Designing a Small Protein Binder Against a Peptidase S24/S26 Domain from Chloroflexota

The target is a Peptidase S24/S26A/S26B/S26C domain-containing protein from Chloroflexota.

Target sequence: MKRQPLEIFSDPEETLDVGHEMEHDNTYALIVEGRSMIEDHICDGDYVVIKPQDTCNNGDIVVAVRLQEGMSGSATLKRFFQEKDHDRVRLQPANSELEPIIIPKSEWDEEWKVQGKVVAIFRQCHAA

The starting binder is a 64-residue minibinder.

Starting binder sequence: QERLRRAELTIYQEGDILYIILTPADRDPNEKYVEYEVLLLTFVKEGNGWRLDKVEEYSYKEPQ

Every structure and every effect on binding described here is computed by a structure prediction model; these are presumably reasonable guesses, and none has been measured.

The first design carries the substitution L9G. Leu9 lies on the binder's second strand, where its side chain rests against Met22, Thr27, Tyr28 and Val49 of the target. Versus the incumbent, which at this point is the starting binder, L9G is predicted to bind worse, so Leu9 stays. The model gives no reliable placement for Gly9, so its contacts cannot be described. A likely reason for the loss is that glycine has no side chain with which to replace leucine's hydrophobic contacts.

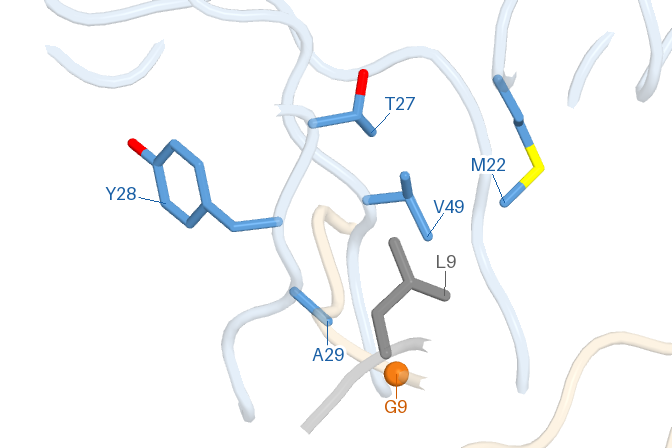
Close-up of L9G, laid onto the earlier design's pose, with the old side chain in gray, the new one in orange and target residues in blue, including Met22, Thr27, Tyr28 and Val49. Dashes in these pictures mark polar contacts in a single prediction; the text counts only contacts that most of the models share.

The next design carries A7M. Ala7 sits in a loop of the binder between its first two strands. Its backbone hydrogen-bonds with the backbone of the target's Ala29, and its small side chain lies against Ala29, Ile31 and Tyr47. For the binder carrying A7M, the association with the target is predicted to be disfavored relative to the incumbent, and Ala7 is kept. How Met7 would sit is not predicted with confidence. Methionine is hydrophobic, as alanine is, but much larger, so crowding against these three target residues is a plausible explanation.

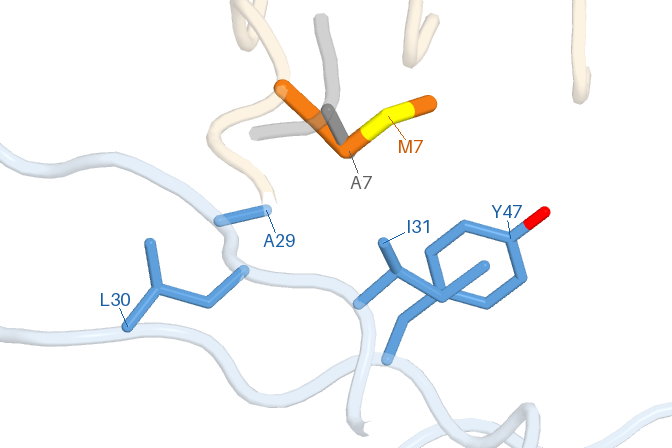
Close-up of A7M beside the target's Ala29, Leu30, Ile31 and Tyr47.

The third design tests L41K. Leu41, on the binder's fourth strand, touches the target's Phe122, a contact between two hydrophobic side chains. If the binder undergoes L41K, its complex with the target is expected to form less readily, and the incumbent does not change. No dependable contacts can be assigned to Lys41. The probable cost is that a charged side chain takes the place of a hydrophobic one next to a phenylalanine.

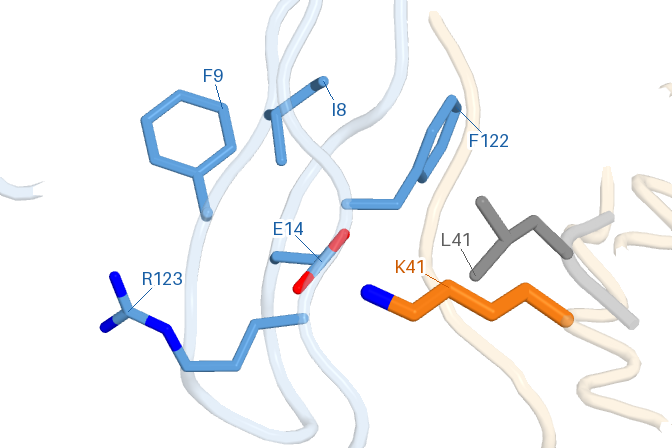
Close-up of L41K near the target's Ile8, Phe9, Glu14, Phe122 and Arg123.

Attention moves to the third strand of the binder with L22V. Leu22 reaches two aromatic residues of the target, Tyr47 and Phe122. Versus the incumbent, L22V is predicted to bind worse, and Leu22 remains in place. The model is unsure where Val22 would settle against the target. Since valine is equally hydrophobic in character but shorter than leucine, the loss may come from a poorer filling of the space beside the two rings.

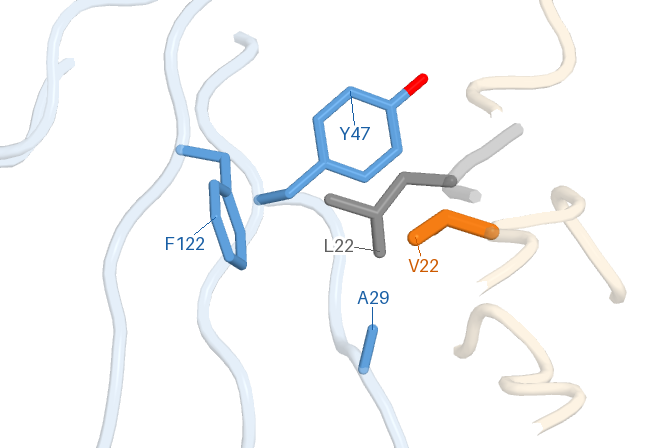
Close-up of L22V with the target's Ala29, Tyr47 and Phe122.

The following design carries R5E. Arg5 is on the binder's first strand. Its backbone hydrogen-bonds with the backbone of the target's Ile31, while its side chain lies along Ile31 and Glu33 and forms a salt bridge with Glu33. For the binder carrying R5E, the association with the target is predicted to be disfavored relative to the incumbent, so Arg5 is retained. The new residue has no trustworthy modelled position. Charge offers a simple explanation: glutamate at this position would replace an attraction to the target's Glu33 with a repulsion.

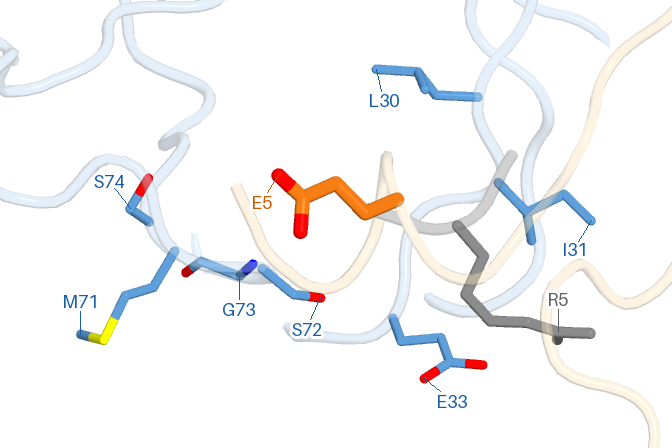
Close-up of R5E, laid onto the earlier design's pose, near the target's Leu30, Ile31, Glu33 and the stretch from Met71 to Ser74.

Position 41 is visited again, this time with L41Y. As before, the leucine being replaced touches the target's Phe122 from the binder's fourth strand. If the binder undergoes L41Y, its complex with the target is expected to form more readily. This design becomes the incumbent, and Tyr41 is carried forward. The tyrosine keeps the contact with Phe122, adds one with Ile8, and uses its side chain to hydrogen-bond to the backbone of Arg123. Tyrosine probably suits this place because it combines a large aromatic ring with a polar group, whereas the lysine tried earlier has no comparable hydrophobic surface.

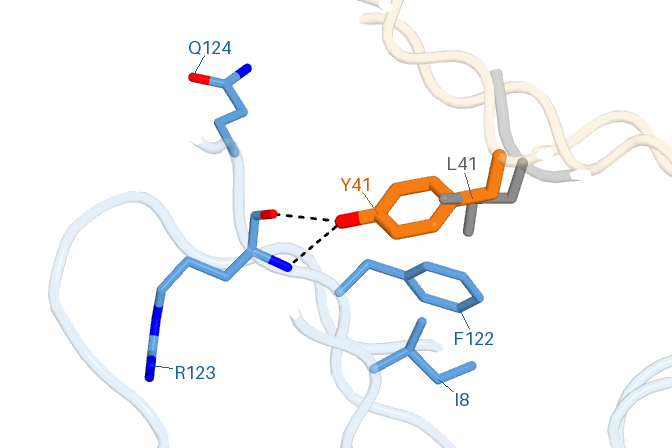
Close-up of L41Y with the target's Ile8, Phe122, Arg123 and Gln124.

The next substitution is R3K, on the first strand. Arg3 is paired with a single target residue, Glu33, through a backbone-to-backbone hydrogen bond and a salt bridge from its side chain. Versus the incumbent, R3K is predicted to bind far worse, and Arg3 stays. There is no confident picture of Lys3 at the interface. Lysine keeps the positive charge but can form fewer hydrogen bonds than arginine, which may contribute; even so, the contacts do not account for so large a drop.

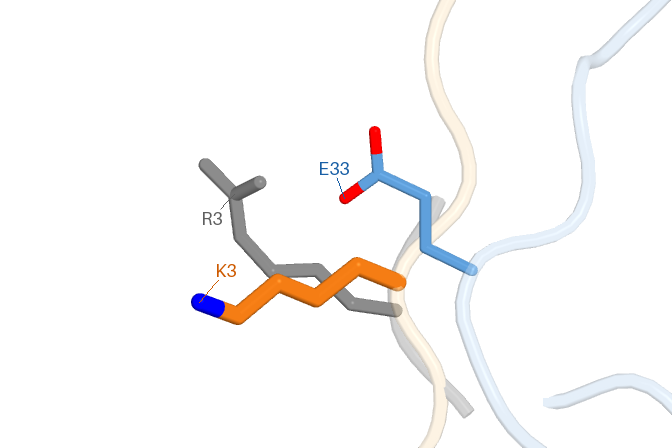
Close-up of R3K facing the target's Glu33.

The design that follows carries L52Q. Leu52 is on the binder's fifth strand, and its side chain lies against the target's Pro12. For the binder carrying L52Q, the association with the target is predicted to be strongly disfavored relative to the incumbent, and Leu52 is kept. Gln52 cannot be placed with any certainty. Glutamine is close to leucine in size but polar, so the loss of a hydrophobic contact with Pro12 is a reasonable inference, although one such contact seems too little to explain the whole effect.

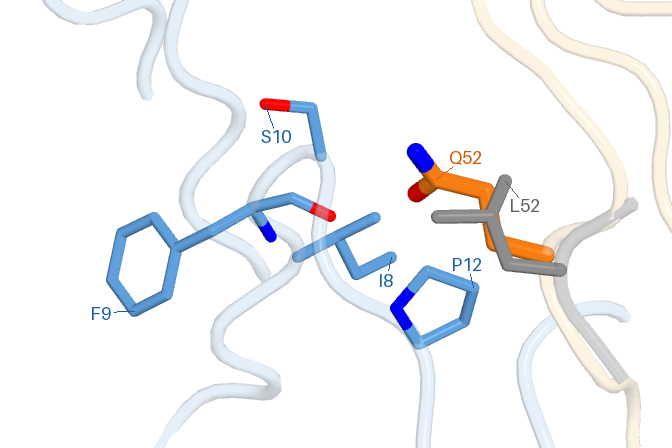
Close-up of L52Q, laid onto the earlier design's pose, near the target's Ile8, Phe9, Ser10 and Pro12.

Next comes L39Y, two positions before Tyr41 on the fourth strand. Leu39 touches Tyr47 and Gln124 of the target. If the binder undergoes L39Y, its complex with the target is expected to form less readily, so the incumbent is unchanged. The model does not settle on a position for Tyr39. The same change from leucine to tyrosine is predicted to help at position 41, so the difference must lie in the surroundings; here the bulkier ring may simply fit less well.

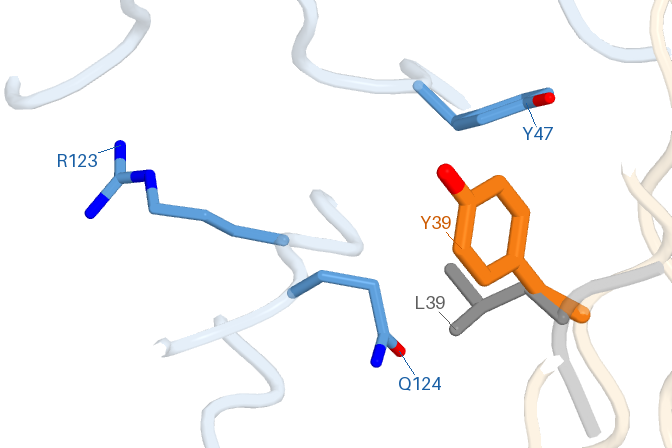
Close-up of L39Y with the target's Tyr47, Arg123 and Gln124.

Tyrosine is also tried on the third strand, as L22Y. In the incumbent, Leu22 still touches the target's Tyr47 and Phe122. Versus the incumbent, L22Y is predicted to bind far worse, and Leu22 is retained. No firm contacts can be read for the new tyrosine. Both the shorter valine and the larger, more polar tyrosine are now predicted to do worse than leucine here, which suggests that the space between Tyr47 and Phe122 is matched to a hydrophobic side chain of about leucine's size.

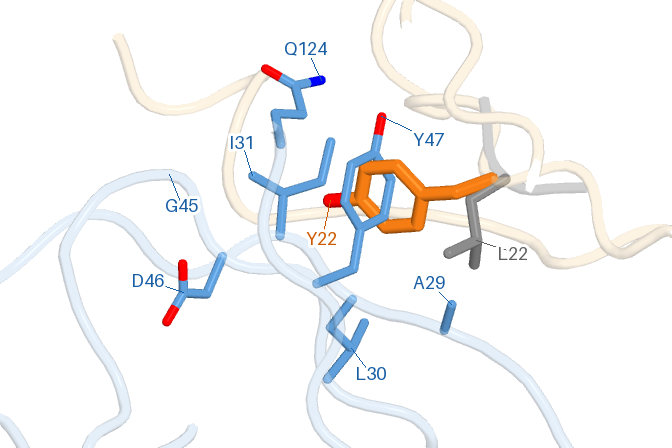
Close-up of L22Y, laid onto the earlier design's pose, near the target's Ala29, Leu30, Ile31, Tyr47 and Gln124.

The next design carries L4P. Leu4, on the first strand, is surrounded by hydrophobic target residues: Leu30, Val32, Val63, Ala75 and Leu77. For the binder carrying L4P, the association with the target is predicted to be strongly disfavored relative to the incumbent, and Leu4 stays. The modelled placement of Pro4 is too uncertain to interpret. Proline is smaller than leucine and its rigid ring is poorly suited to the middle of a strand, so both the hydrophobic contacts and the strand itself may suffer.

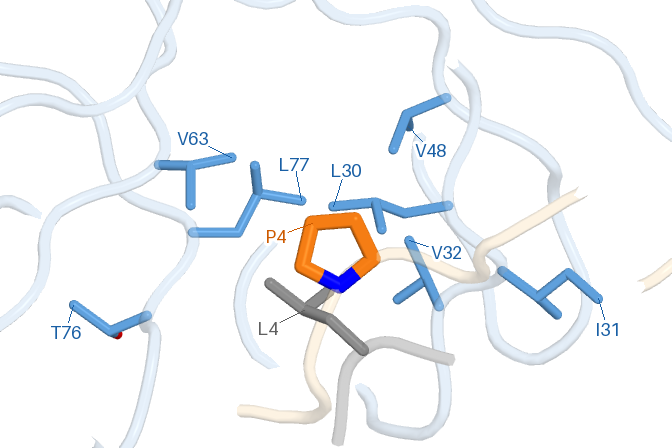
Close-up of L4P, laid onto the earlier design's pose, among the target's Leu30, Ile31, Val32, Val63 and Leu77.

R6A follows, on the same strand. Arg6 makes only glancing contact with the target's Ala29, Leu30 and Ile31. If the binder undergoes R6A, its complex with the target is expected to form about as readily. With no gain to keep, Arg6 remains in the incumbent. Ala6 grazes the same three residues just as lightly. The arginine side chain therefore appears to contribute little in this version of the binder.

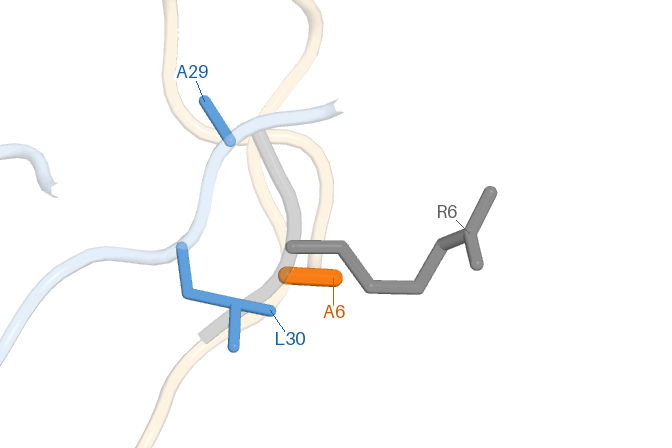
Close-up of R6A beside the target's Ala29 and Leu30.

The next substitution, E2D, is near the start of the binder, in a loop. Glu2 hydrogen-bonds to Ser36 and to the backbone of Leu77, lies against Leu77, and forms a salt bridge with Lys78, all on the target. Versus the incumbent, E2D is predicted to bind better, so Asp2 is carried forward. The contacts with Leu77 and Lys78 give way to others: Asp2 lies against Glu33, Gly34 and Ser36, and its side chain hydrogen-bonds to the backbone of Arg35 and Ser36 as well as to Ser36 itself. The shorter acid probably gains more from these hydrogen bonds than it loses with the salt bridge.

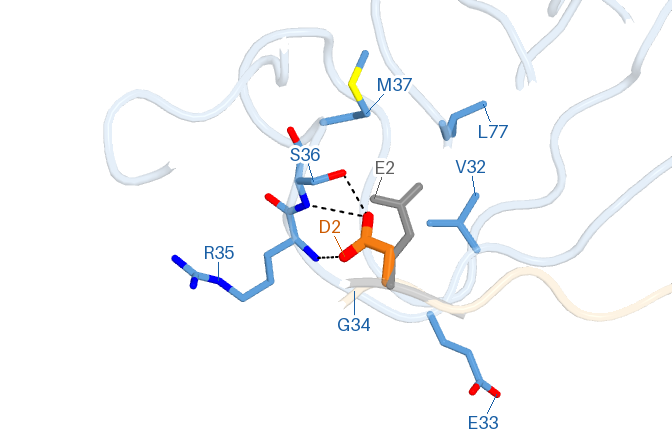
Close-up of E2D with the target's Glu33, Gly34, Arg35, Ser36 and Leu77.

P24N is tried next. Pro24, on the binder's third strand, touches the target's Ile31. For the binder carrying P24N, the association with the target is predicted to be favored over the incumbent, and Asn24 joins the design. Asn24 keeps the contact with Ile31 and adds one with Tyr47. Elsewhere, the binder's Arg6 now rests against the target's Tyr28, while Ala7 loses a contact with Leu30. The added contact with Tyr47 may be part of the reason, but with changes at three positions of the binder the source of the gain is uncertain.

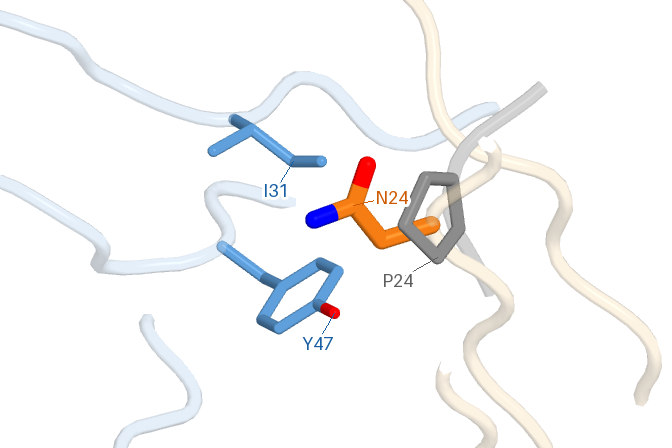
Close-up of P24N with the target's Ile31 and Tyr47.

The following design carries K45R. Lys45 is on the fourth strand and has no lasting contact with the target. If the binder undergoes K45R, its complex with the target is expected to form about as readily, and Lys45 is kept. Arg45 has no lasting contact either. Exchanging one positively charged side chain for another, at a place that does not engage the target, would be expected to change little.

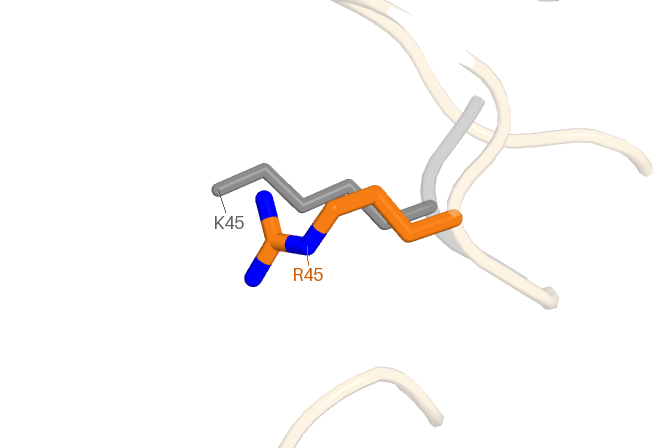
Close-up of K45R, where no target residue is close enough to be drawn.

Position 7 returns with A7P. Ala7 still pairs its backbone with that of the target's Ala29 and touches Ala29, Ile31 and Tyr47. Versus the incumbent, A7P is predicted to bind far worse, and Ala7 stays. The model offers no reliable arrangement for Pro7. Proline's ring restricts the backbone and limits its hydrogen bonding, so the pairing with Ala29 is probably at risk.

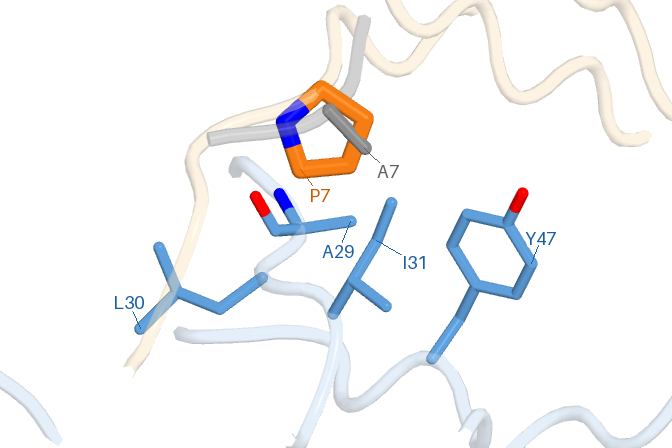
Close-up of A7P with the target's Ala29, Leu30, Ile31 and Tyr47.

The next design carries G49K, at the beginning of the fifth strand. Gly49, lacking a side chain, only brushes the target's Thr15 and Leu16. For the binder carrying G49K, the association with the target is predicted to be favored over the incumbent, and Lys49 is carried forward. Lys49 lies against Thr15 and Asp17 and forms a salt bridge with Asp17. Nearby, the binder's Tyr41 and Phe43 shift from the target's Ile8 to Phe9, and Phe43 also gains Phe122 while losing Val18. The attraction between lysine and aspartate is the most direct explanation for the improvement.

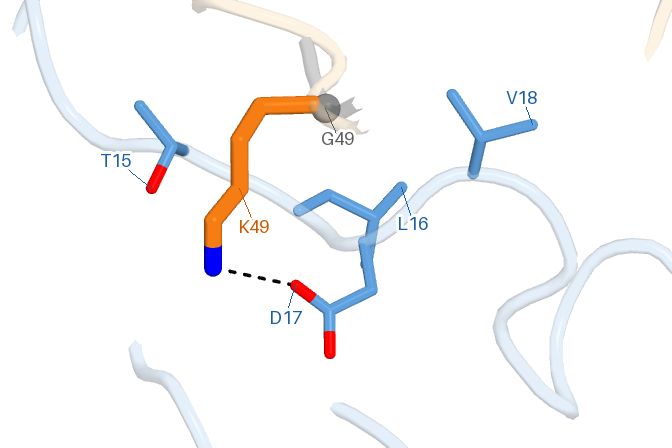
Close-up of G49K with the target's Thr15, Leu16, Asp17 and Val18.

R6L returns to the first strand. In the present incumbent, Arg6 rests against the target's Tyr28. If the binder undergoes R6L, its complex with the target is expected to form less readily, and Arg6 is kept. Leu6 only grazes Tyr28, Ala29 and Leu30. Further away, Leu9 gains Met22, Tyr41 and Phe43 move from Phe9 back to Ile8, and Lys45 loses a contact with Val18. The weakened contact with Tyr28 may matter; when alanine was tried here, the arginine had not yet made that contact.

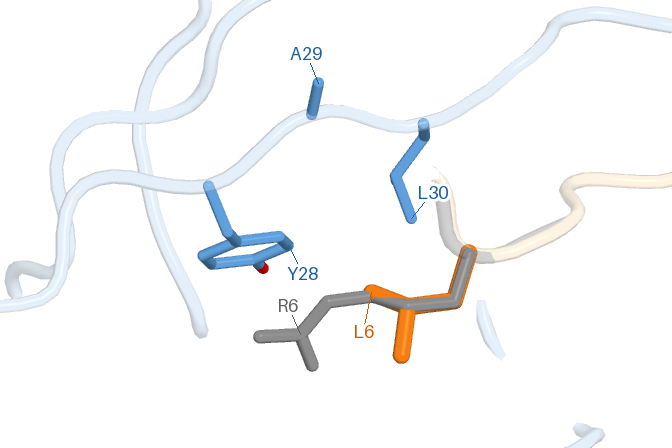
Close-up of R6L with the target's Tyr28, Ala29 and Leu30.

The best design is therefore the incumbent that R6L fails to displace, the starting binder with E2D+P24N+L41Y+G49K. It is predicted to bind far better than the starting binder.

Final binder sequence: QDRLRRAELTIYQEGDILYIILTNADRDPNEKYVEYEVLLYTFVKEGNKWRLDKVEEYSYKEPQ

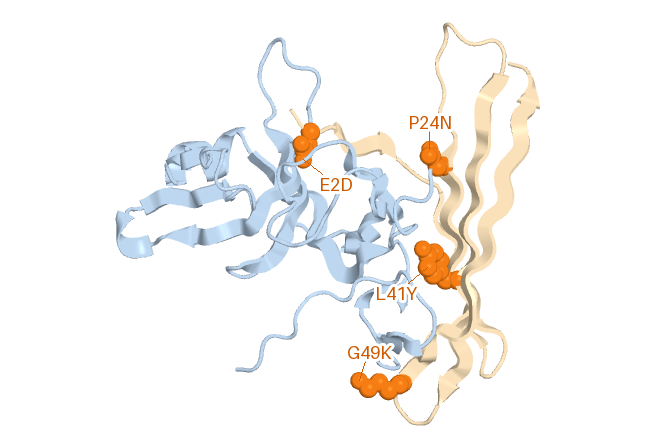
The whole final complex, with the target in pale blue, the binder in pale orange, and the side chains that differ from the starting binder, E2D, P24N, L41Y and G49K, shown as orange spheres.

Taken together, the predictions favor a binder that meets this target with a hydrophobic center and well-placed charges around it. In the center, positions 4, 9, 22 and 39 each favor leucine over every alternative tried. Leu4 fills a pocket lined by the target's Leu30, Val32, Ala75 and Leu77, and Leu22 fits beside Tyr47 and Phe122, where both a shorter and a larger side chain are predicted to do worse. Position 52 also favors leucine, near Pro12. Position 41 favors tyrosine, which joins an aromatic contact to a hydrogen bond with the backbone of Arg123, and disfavors lysine.

Around this center, charge needs to match the target. Positions 3 and 5 favor arginine facing Glu33; lysine at 3 and glutamate at 5 are both predicted to cost binding. Position 49 favors lysine, which can pair with Asp17. Position 2 favors the short acid aspartate, which hydrogen-bonds around Arg35 and Ser36. Position 7 calls for a small residue with a free backbone, so both methionine and proline are best avoided there. Asparagine is favored over proline at position 24, though the reason is less clear.

Some positions are more tolerant. Lysine and arginine are predicted to be equivalent at 45. At position 6, alanine matches arginine in an earlier version of the binder, while leucine falls short in a later one, so arginine is the safer choice. The general lesson is that the predictions favor keeping leucines that already fit, and adding polar or charged groups only where the target offers them a partner.